# Editing a minibinder against Arabidopsis defensin-like protein 69

The target is defensin-like protein 69 from Arabidopsis thaliana.

Target sequence, possibly one domain of the protein: YDLFTGIGIDARTVPPTCYESCNATFQNPECNKMCVGLAYKDGSCIYPPPEVDGLPPKRPYFPRCCCNPIILSPPSP

Starting minibinder: GSLYYRLQLYEFDYEDDDGKYTENWLYLYDKNDNQTFLAIGRKYPNELLKIYKNKKITDVSKKVIDLAFKIGLKMIKDLGYEYEVKQ

Computed backbone of the complex, before any changes:
Amino acid sequence: YDLFTGIGIDARTVPPTCYESCNATFQNPECNKMCVGLAYKDGSCIYPPPEVDGLPPKRPYFPRCCCNPIILSPPSP
Amino acid sequence: GSLYYRLQLYEFDYEDDDGKYTENWLYLYDKNDNQTFLAIGRKYPNELLKIYKNKKITDVSKKVIDLAFKIGLKMIKDLGYEYEVKQ
Repeated sequence: YDLFTGIGIDARTVPPTCYESCNATFQNPECNKMCVGLAYKDGSCIYPPPEVDGLPPKRPYFPRCCCNPIILSPPSP
Repeated sequence: GSLYYRLQLYEFDYEDDDGKYTENWLYLYDKNDNQTFLAIGRKYPNELLKIYKNKKITDVSKKVIDLAFKIGLKMIKDLGYEYEVKQ
């Protein structure tokens, strides 16, 4: 967090766990239901970034279902 | 503080005909879950993680981008990567 500039950024130190690709019948609601069923906090389909200057493109990536862990917030003052 | 964002790093393992590699996707989300792509890293075996910034960000201020990227690099370092930022 950076309250000095009026900007708060909450950064997780543990990346989400990512599973199968999303498709026409497996989108955000289905992904979230799976993640909650696996005891994660929630989940969603994460779309690949667009092309970036200087980085050779790879084969098209499909969106992936990624599950967010249950996280404990820092204590509030 | 009136502006709040979530910074998220994703790690993916891939394999293609030339072998295994990893990618790191760095995304920023506002309070409405609007996604902004900040940077992507790619690491081949025995090489540094090469980080490429998105230079076409128009939906978030430069101050937020700079702060978020600095925090993102710390997250990457804390996960044990050695990296270089590409121009």

Every structure and binding outcome here is a computed prediction, with no experiment behind it.

(1) The model says L7F leaves the interface about as strong as before, so the starting design remains the running best. On the binder's first strand, F7 keeps leucine's backbone hydrogen bond to target D10 and its contact with target A11. It gives up target I9, but binder Y5 picks that residue up, which may offset the loss.

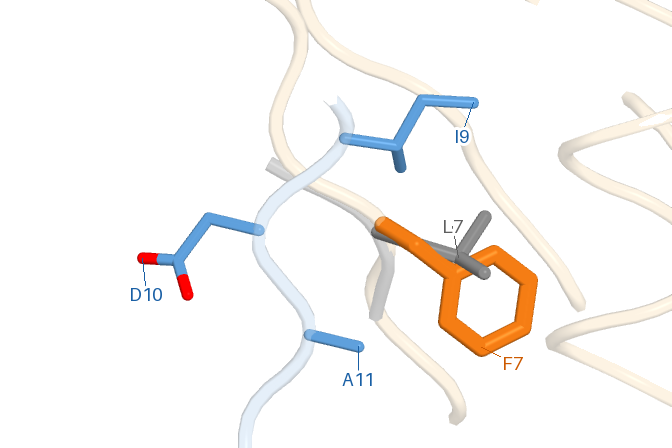
L7F beside target I9, D10 and A11, with the old side chain gray, the new one orange and target residues blue. Each close-up shows one of several predicted models, with close polar atoms joined by dashes; the discussion ignores those that don't recur across predictions.

(2) In the Y4L+Y10L+F12Q+Y52V variant, predicted recognition of the target is poorer than in the running best. Binder Y10 spans target P16, I46 and C66, whereas leucine reaches only P16. Binder Q12 hydrogen-bonds to target R64 but loses C66, binder V52 loses target G54, and binder position 4 moves from target G8 to I7. Removing four aromatic rings probably thins the packing, though no single edit can be blamed.

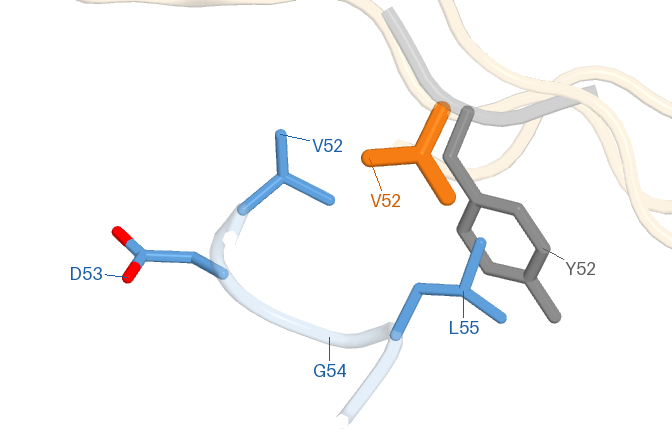
The binder's Y52V edit beside target V52, D53, G54 and L55.

(3) Carrying L7Q+F12S+Y14E+Y52V, the modelled complex appears far less stable than the running best, and the binder cannot be placed reliably. Binder L7, F12 and Y14 normally cover target residues including I9, C18, C66 and Y61. Making all three polar plausibly strips the first strand of much of its hydrophobic grip.

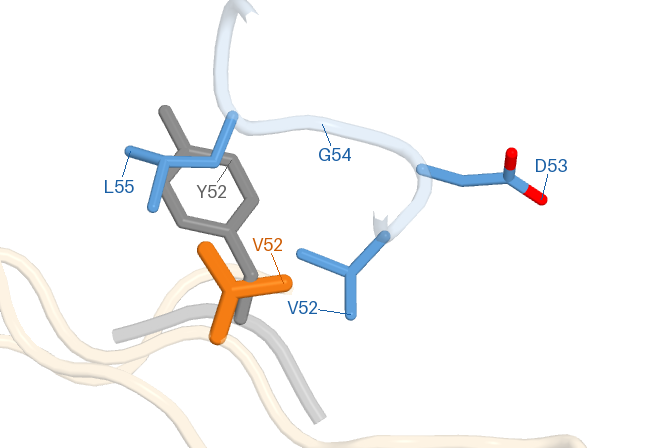
Y52V on the binder, with target residues V52 through L55.

(4) The predicted affinity of the R6S+Y10N+I40E+L67K variant, set against the running best, comes out behind. Binder S6 gains a hydrogen bond to target R12, and binder K67 gains one to the backbone of target I7. However, binder N10 only grazes the patch that tyrosine covers, and binder E40 keeps target L55 but loses V52. The new polar contacts seem too little to repay the lost packing.

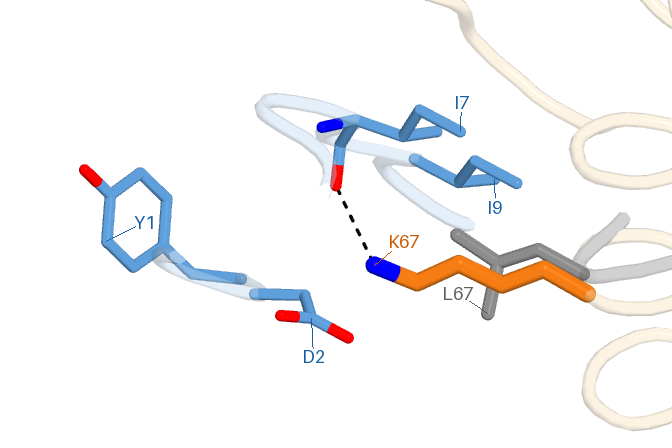
L67K near target Y1, D2, I7 and I9.

(5) According to the model, Q8E+Y10N+E11I+I71V weakens the interface. Binder V71, on the helix, still meets target I9, but binder E8 lets go of target P16, and binder I11 finds no lasting partner. Asparagine at binder position 10 again hardly reaches target P16 and I46, making it a suspect, although it has company in both variants.

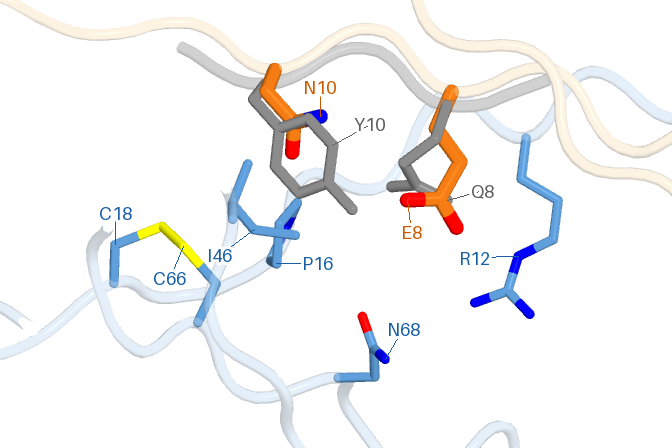
Y10N and Q8E with target R12, P16, C18, I46, C66 and N68.

(6) With L7Y, computed recognition falls below that of the running best. Like phenylalanine, tyrosine keeps target D10 and A11 and loses I9. Farther away, binder Y14 and Y21 lose contacts with target Y61. Since phenylalanine is tolerated, ring size is an unlikely cause, and the added hydroxyl may be a poor fit for these nonpolar surroundings.

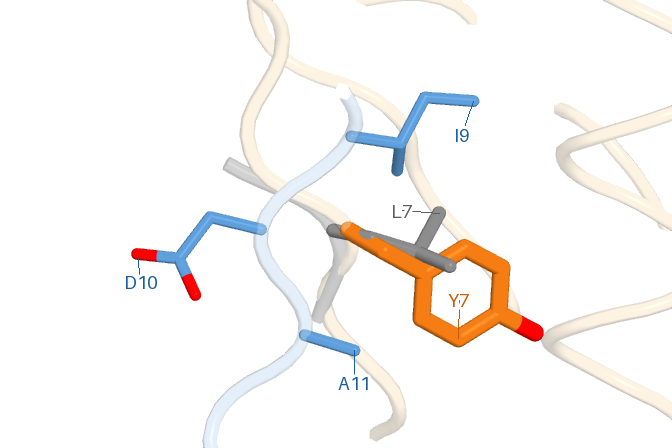
L7Y next to target I9, D10 and A11.

(7) The complex carrying L7K+L9G+Y14M+K53F is predicted to be less stable than the running best. Binder K7 retains the backbone bond to target D10 but loses leucine's packing against target I9 and A11. Binder M14 still meets target Y61, and binder F53 stays off the interface. A charge at position 7 and a flexible glycine at position 9 could each unsettle the binder's first strand.

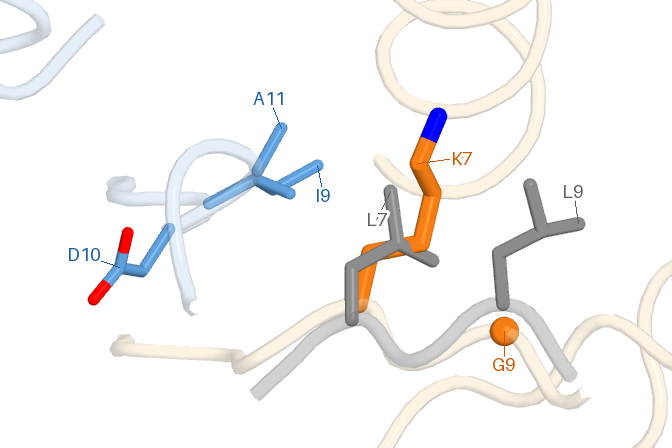
L7K and L9G alongside target I9, D10 and A11.

(8) The expected affinity of the Y52W variant comes out slightly ahead, and it becomes the running best. On the binder's fourth strand, tyrosine lies against target V52, G54 and L55. Tryptophan covers target G54, L55 and P56 and adds a hydrogen bond to the G54 backbone, so its larger ring and NH donor seem to suit this loop. Binder K56 also gains a salt bridge with target D53.

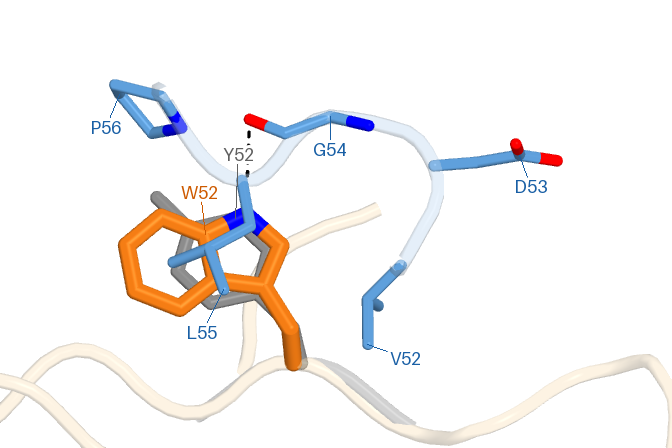
The binder's Y52W edit beside target V52, D53, G54, L55 and P56.

(9) The model says G1S+S2Y+Q8T+E11P strengthens the interface, and all four edits are carried forward. The binder's first two residues previously just brush the target. Now binder S1 makes a backbone hydrogen bond with target G6, and binder Y2 lies across target G6, I7 and G8. Binder P11 settles against target P15, while binder T8 keeps target P16. A better anchored N-terminus is a plausible contributor, but this variant cannot divide the credit.

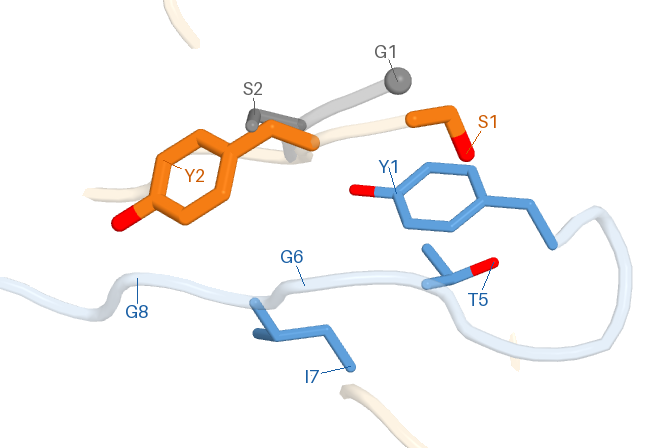
S2Y and G1S with target Y1, T5, G6, I7 and G8.

(10) In the S1Q+Y2E+L3A+Y10N variant, modelled recognition is far poorer than in the running best. Binder Q1 loses the bond to target G6, and binder E2 leaves target G6 through G8 for Y1. Binder A3 preserves the backbone pairing, but binder N10 keeps only target P16, dropping C18, I46 and C66. Loosening two separate sites at once may explain the size of the drop.

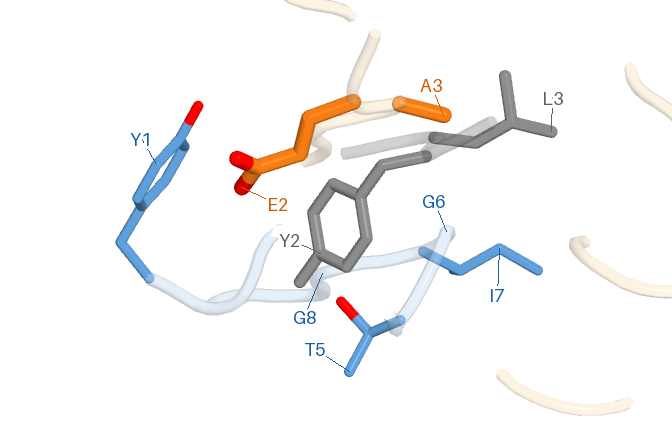
L3A and Y2E near target Y1 and T5 through G8.

(11) Carrying Y5T+F12V+F37N+R42L, the computed complex appears less stable than the running best, and the binder shifts position. Binder T5 holds its backbone bonds, but binder V12 leaves target C18, R64 and C66 for P48. On the binder's third strand, N37 loses the ring's packing against target P49 and P50, and L42 loses all of arginine's contacts, including hydrogen bonds to target P56 and Y61. The target's proline-rich loop probably ends up poorly held.

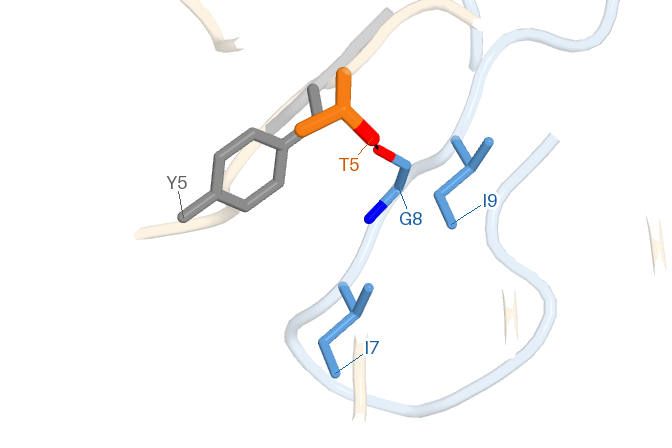
Y5T beside target I7, G8 and I9.

(12) Set against the running best, the I40E+W52Y+K53P+K86I variant comes out behind in predicted affinity. Returning binder position 52 to tyrosine removes the hydrogen bond to target G54 and the packing against target V52 and P56, consistent with the earlier slight preference for tryptophan. Binder E40 still meets target L55, and binder I86 makes no lasting contact. Proline at binder position 53 may also strain the fourth strand.

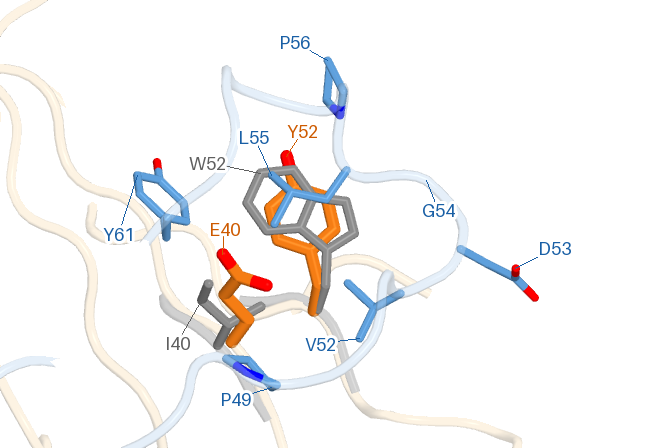
W52Y and I40E with target P49, V52 through P56, and Y61.

(13) The model says T8V+E23Y+Y29L+L67I greatly weakens the interface, leaving no trustworthy bound arrangement. In the running best, binder E23 hydrogen-bonds to target Y61, binder T8 meets target P16, and binder L67 covers target I7 and I9. A bulky ring at binder position 23 could disrupt the Y61 site, but without new contacts to inspect the cause stays open.

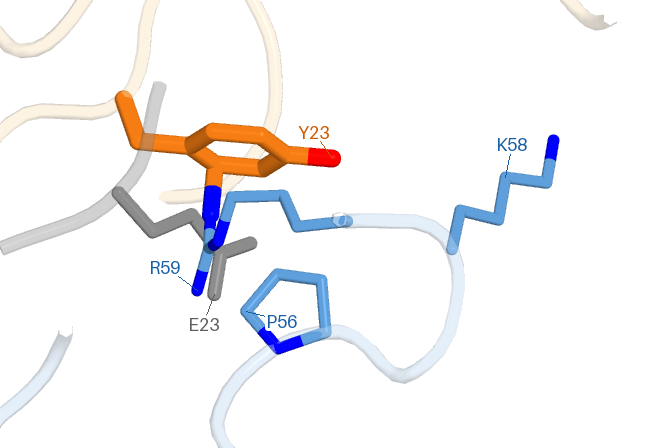
E23Y near target P56, K58 and R59, with the old binder laid onto the new pose.

(14) In the R6Q+F12I+D13E+I76L variant, predicted recognition improves, making it the running best. Binder Q6 rests against target R12, an approach that may be easier without arginine's like charge. Binder I12 keeps target C18 and R64 while losing C66, and binder E13 adds a backbone hydrogen bond to target R64. Binder L76 stays out of contact. The gain belongs to the set, but it shows that binder position 12 can do without a ring.

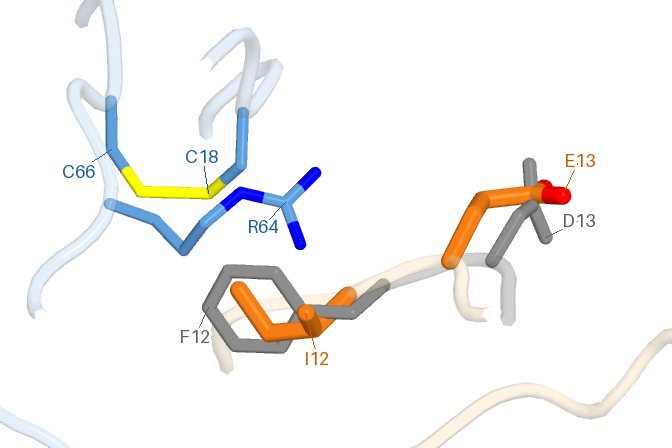
F12I and D13E beside target C18, R64 and C66.

(15) With Y2S+Q6Y+P11I+D18W, the modelled complex looks less stable than the running best. Binder S2 loses tyrosine's contact with target G6, and neighboring binder L3 loses its backbone bond to the same glycine. Binder position 6 turns from target R12 to D10, binder I11 keeps target P15, and binder W18 only skims target R59. Fraying at the binder's N-terminus is one possible cause.

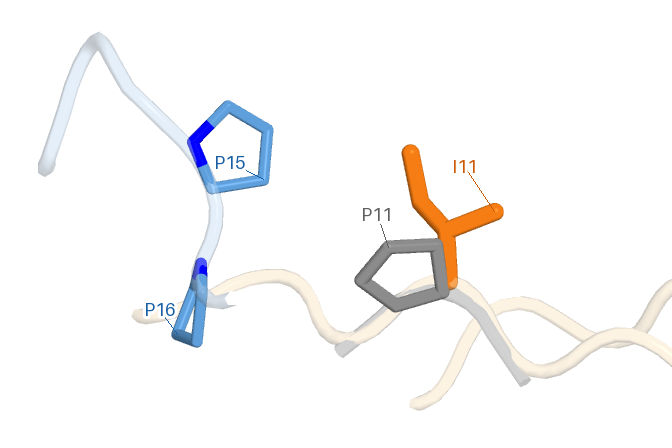
P11I next to target P15 and P16.

(16) The computed affinity of the Y2N variant trails that of the running best. Like serine, asparagine finds no steady partner, and the backbone bond between binder L3 and target G6 disappears again. This single edit isolates binder position 2. Its tyrosine ring, lying against a target glycine with no side chain in the way, likely helps hold the end of the strand pairing closed.

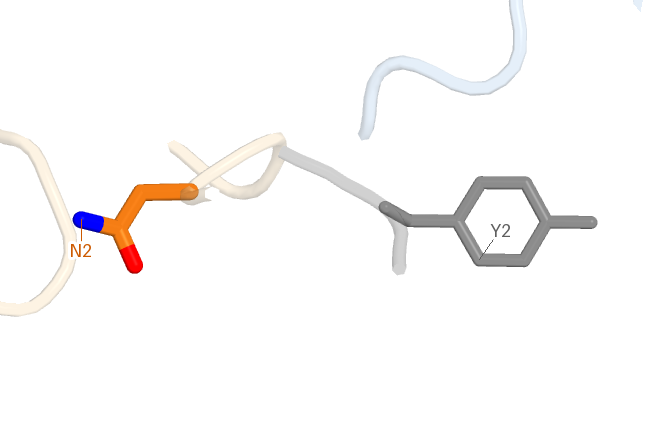
Y2N with the old binder laid onto the new pose and no target residue near enough to draw.

(17) The model says Y14V weakens the interface severely, and it finds no dependable placement for the binder. Binder Y14 normally rests against target Y61, which a short valine may be unable to reach. That contact does not fully explain the result, however, since variant 9 keeps the tyrosine, loses the contact and still improves.

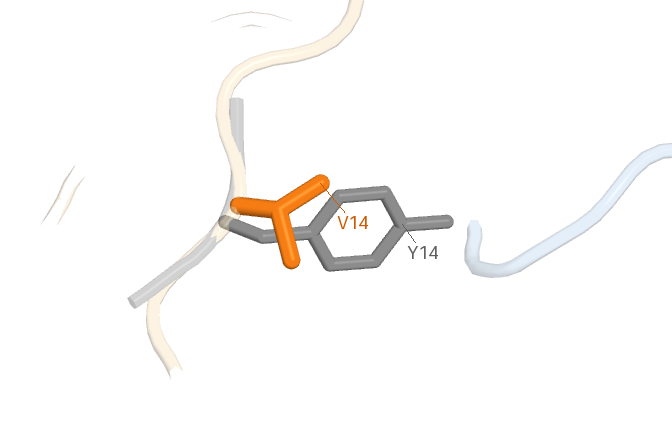
Y14V with the old binder overlaid on the new pose and no target residue within drawing range.

(18) In the Y4I+Y10N+E15D+Q35M variant, recognition is predicted to be poorer than in the running best. Binder I4 trades tyrosine's hydrogen bond and packing with target D10 for a backbone bond to target G8. Binder N10 once more makes only glancing contact, here with target P16, C18 and I46. Neither D15 nor M35 of the binder holds the target, so the two lost tyrosines are the likelier causes.

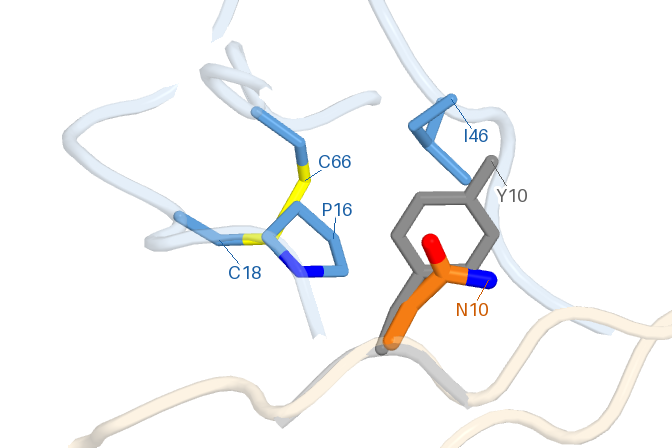
Y10N facing target P16, C18, I46 and C66.

The overall best is variant 14, which carries G1S+S2Y+R6Q+Q8T+E11P+F12I+D13E+Y52W+I76L. Its interface is modelled with confidence, and it is predicted to bind far better than the starting design.

Final sequence: SYLYYQLTLYPIEYEDDDGKYTENWLYLYDKNDNQTFLAIGRKYPNELLKIWKNKKITDVSKKVIDLAFKIGLKMLKDLGYEYEVKQ

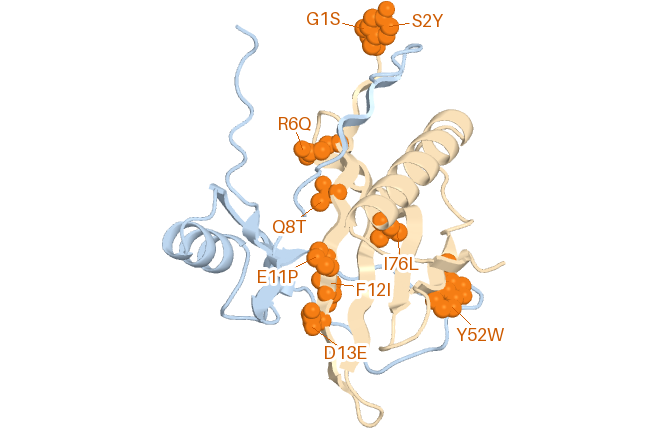
The final complex, with the target pale blue, the binder pale orange and side chains that differ from the start as orange spheres.

The predictions favor a binder whose first strand pairs with the target backbone from G6 to R12, through binder L3, Y5 and L7. Along this edge of the binder they favor tyrosine at position 2, leucine or phenylalanine at 7, and tyrosine at 14, each supported by a single edit. Grouped edits suggest keeping binder Y10 over target P16, C18, I46 and C66, with isoleucine or phenylalanine at binder position 12. The binder's helix adds nonpolar cover for target I7, I9 and A11.

Across the target's proline-rich loop, the favored design offers broad aromatic surfaces from binder W25, Y27, F37 and W52, with tryptophan slightly preferred to tyrosine at 52. Binder D16, E23, R42 and Y44 supply polar partners for target K58 and Y61, though none is tested alone. The binder edits the predictions most directly argue against are Y2N, L7Y and especially Y14V. With less certainty, they also advise avoiding smaller side chains at position 10 and polar or charged replacements at positions 7, 12, 37 and 40.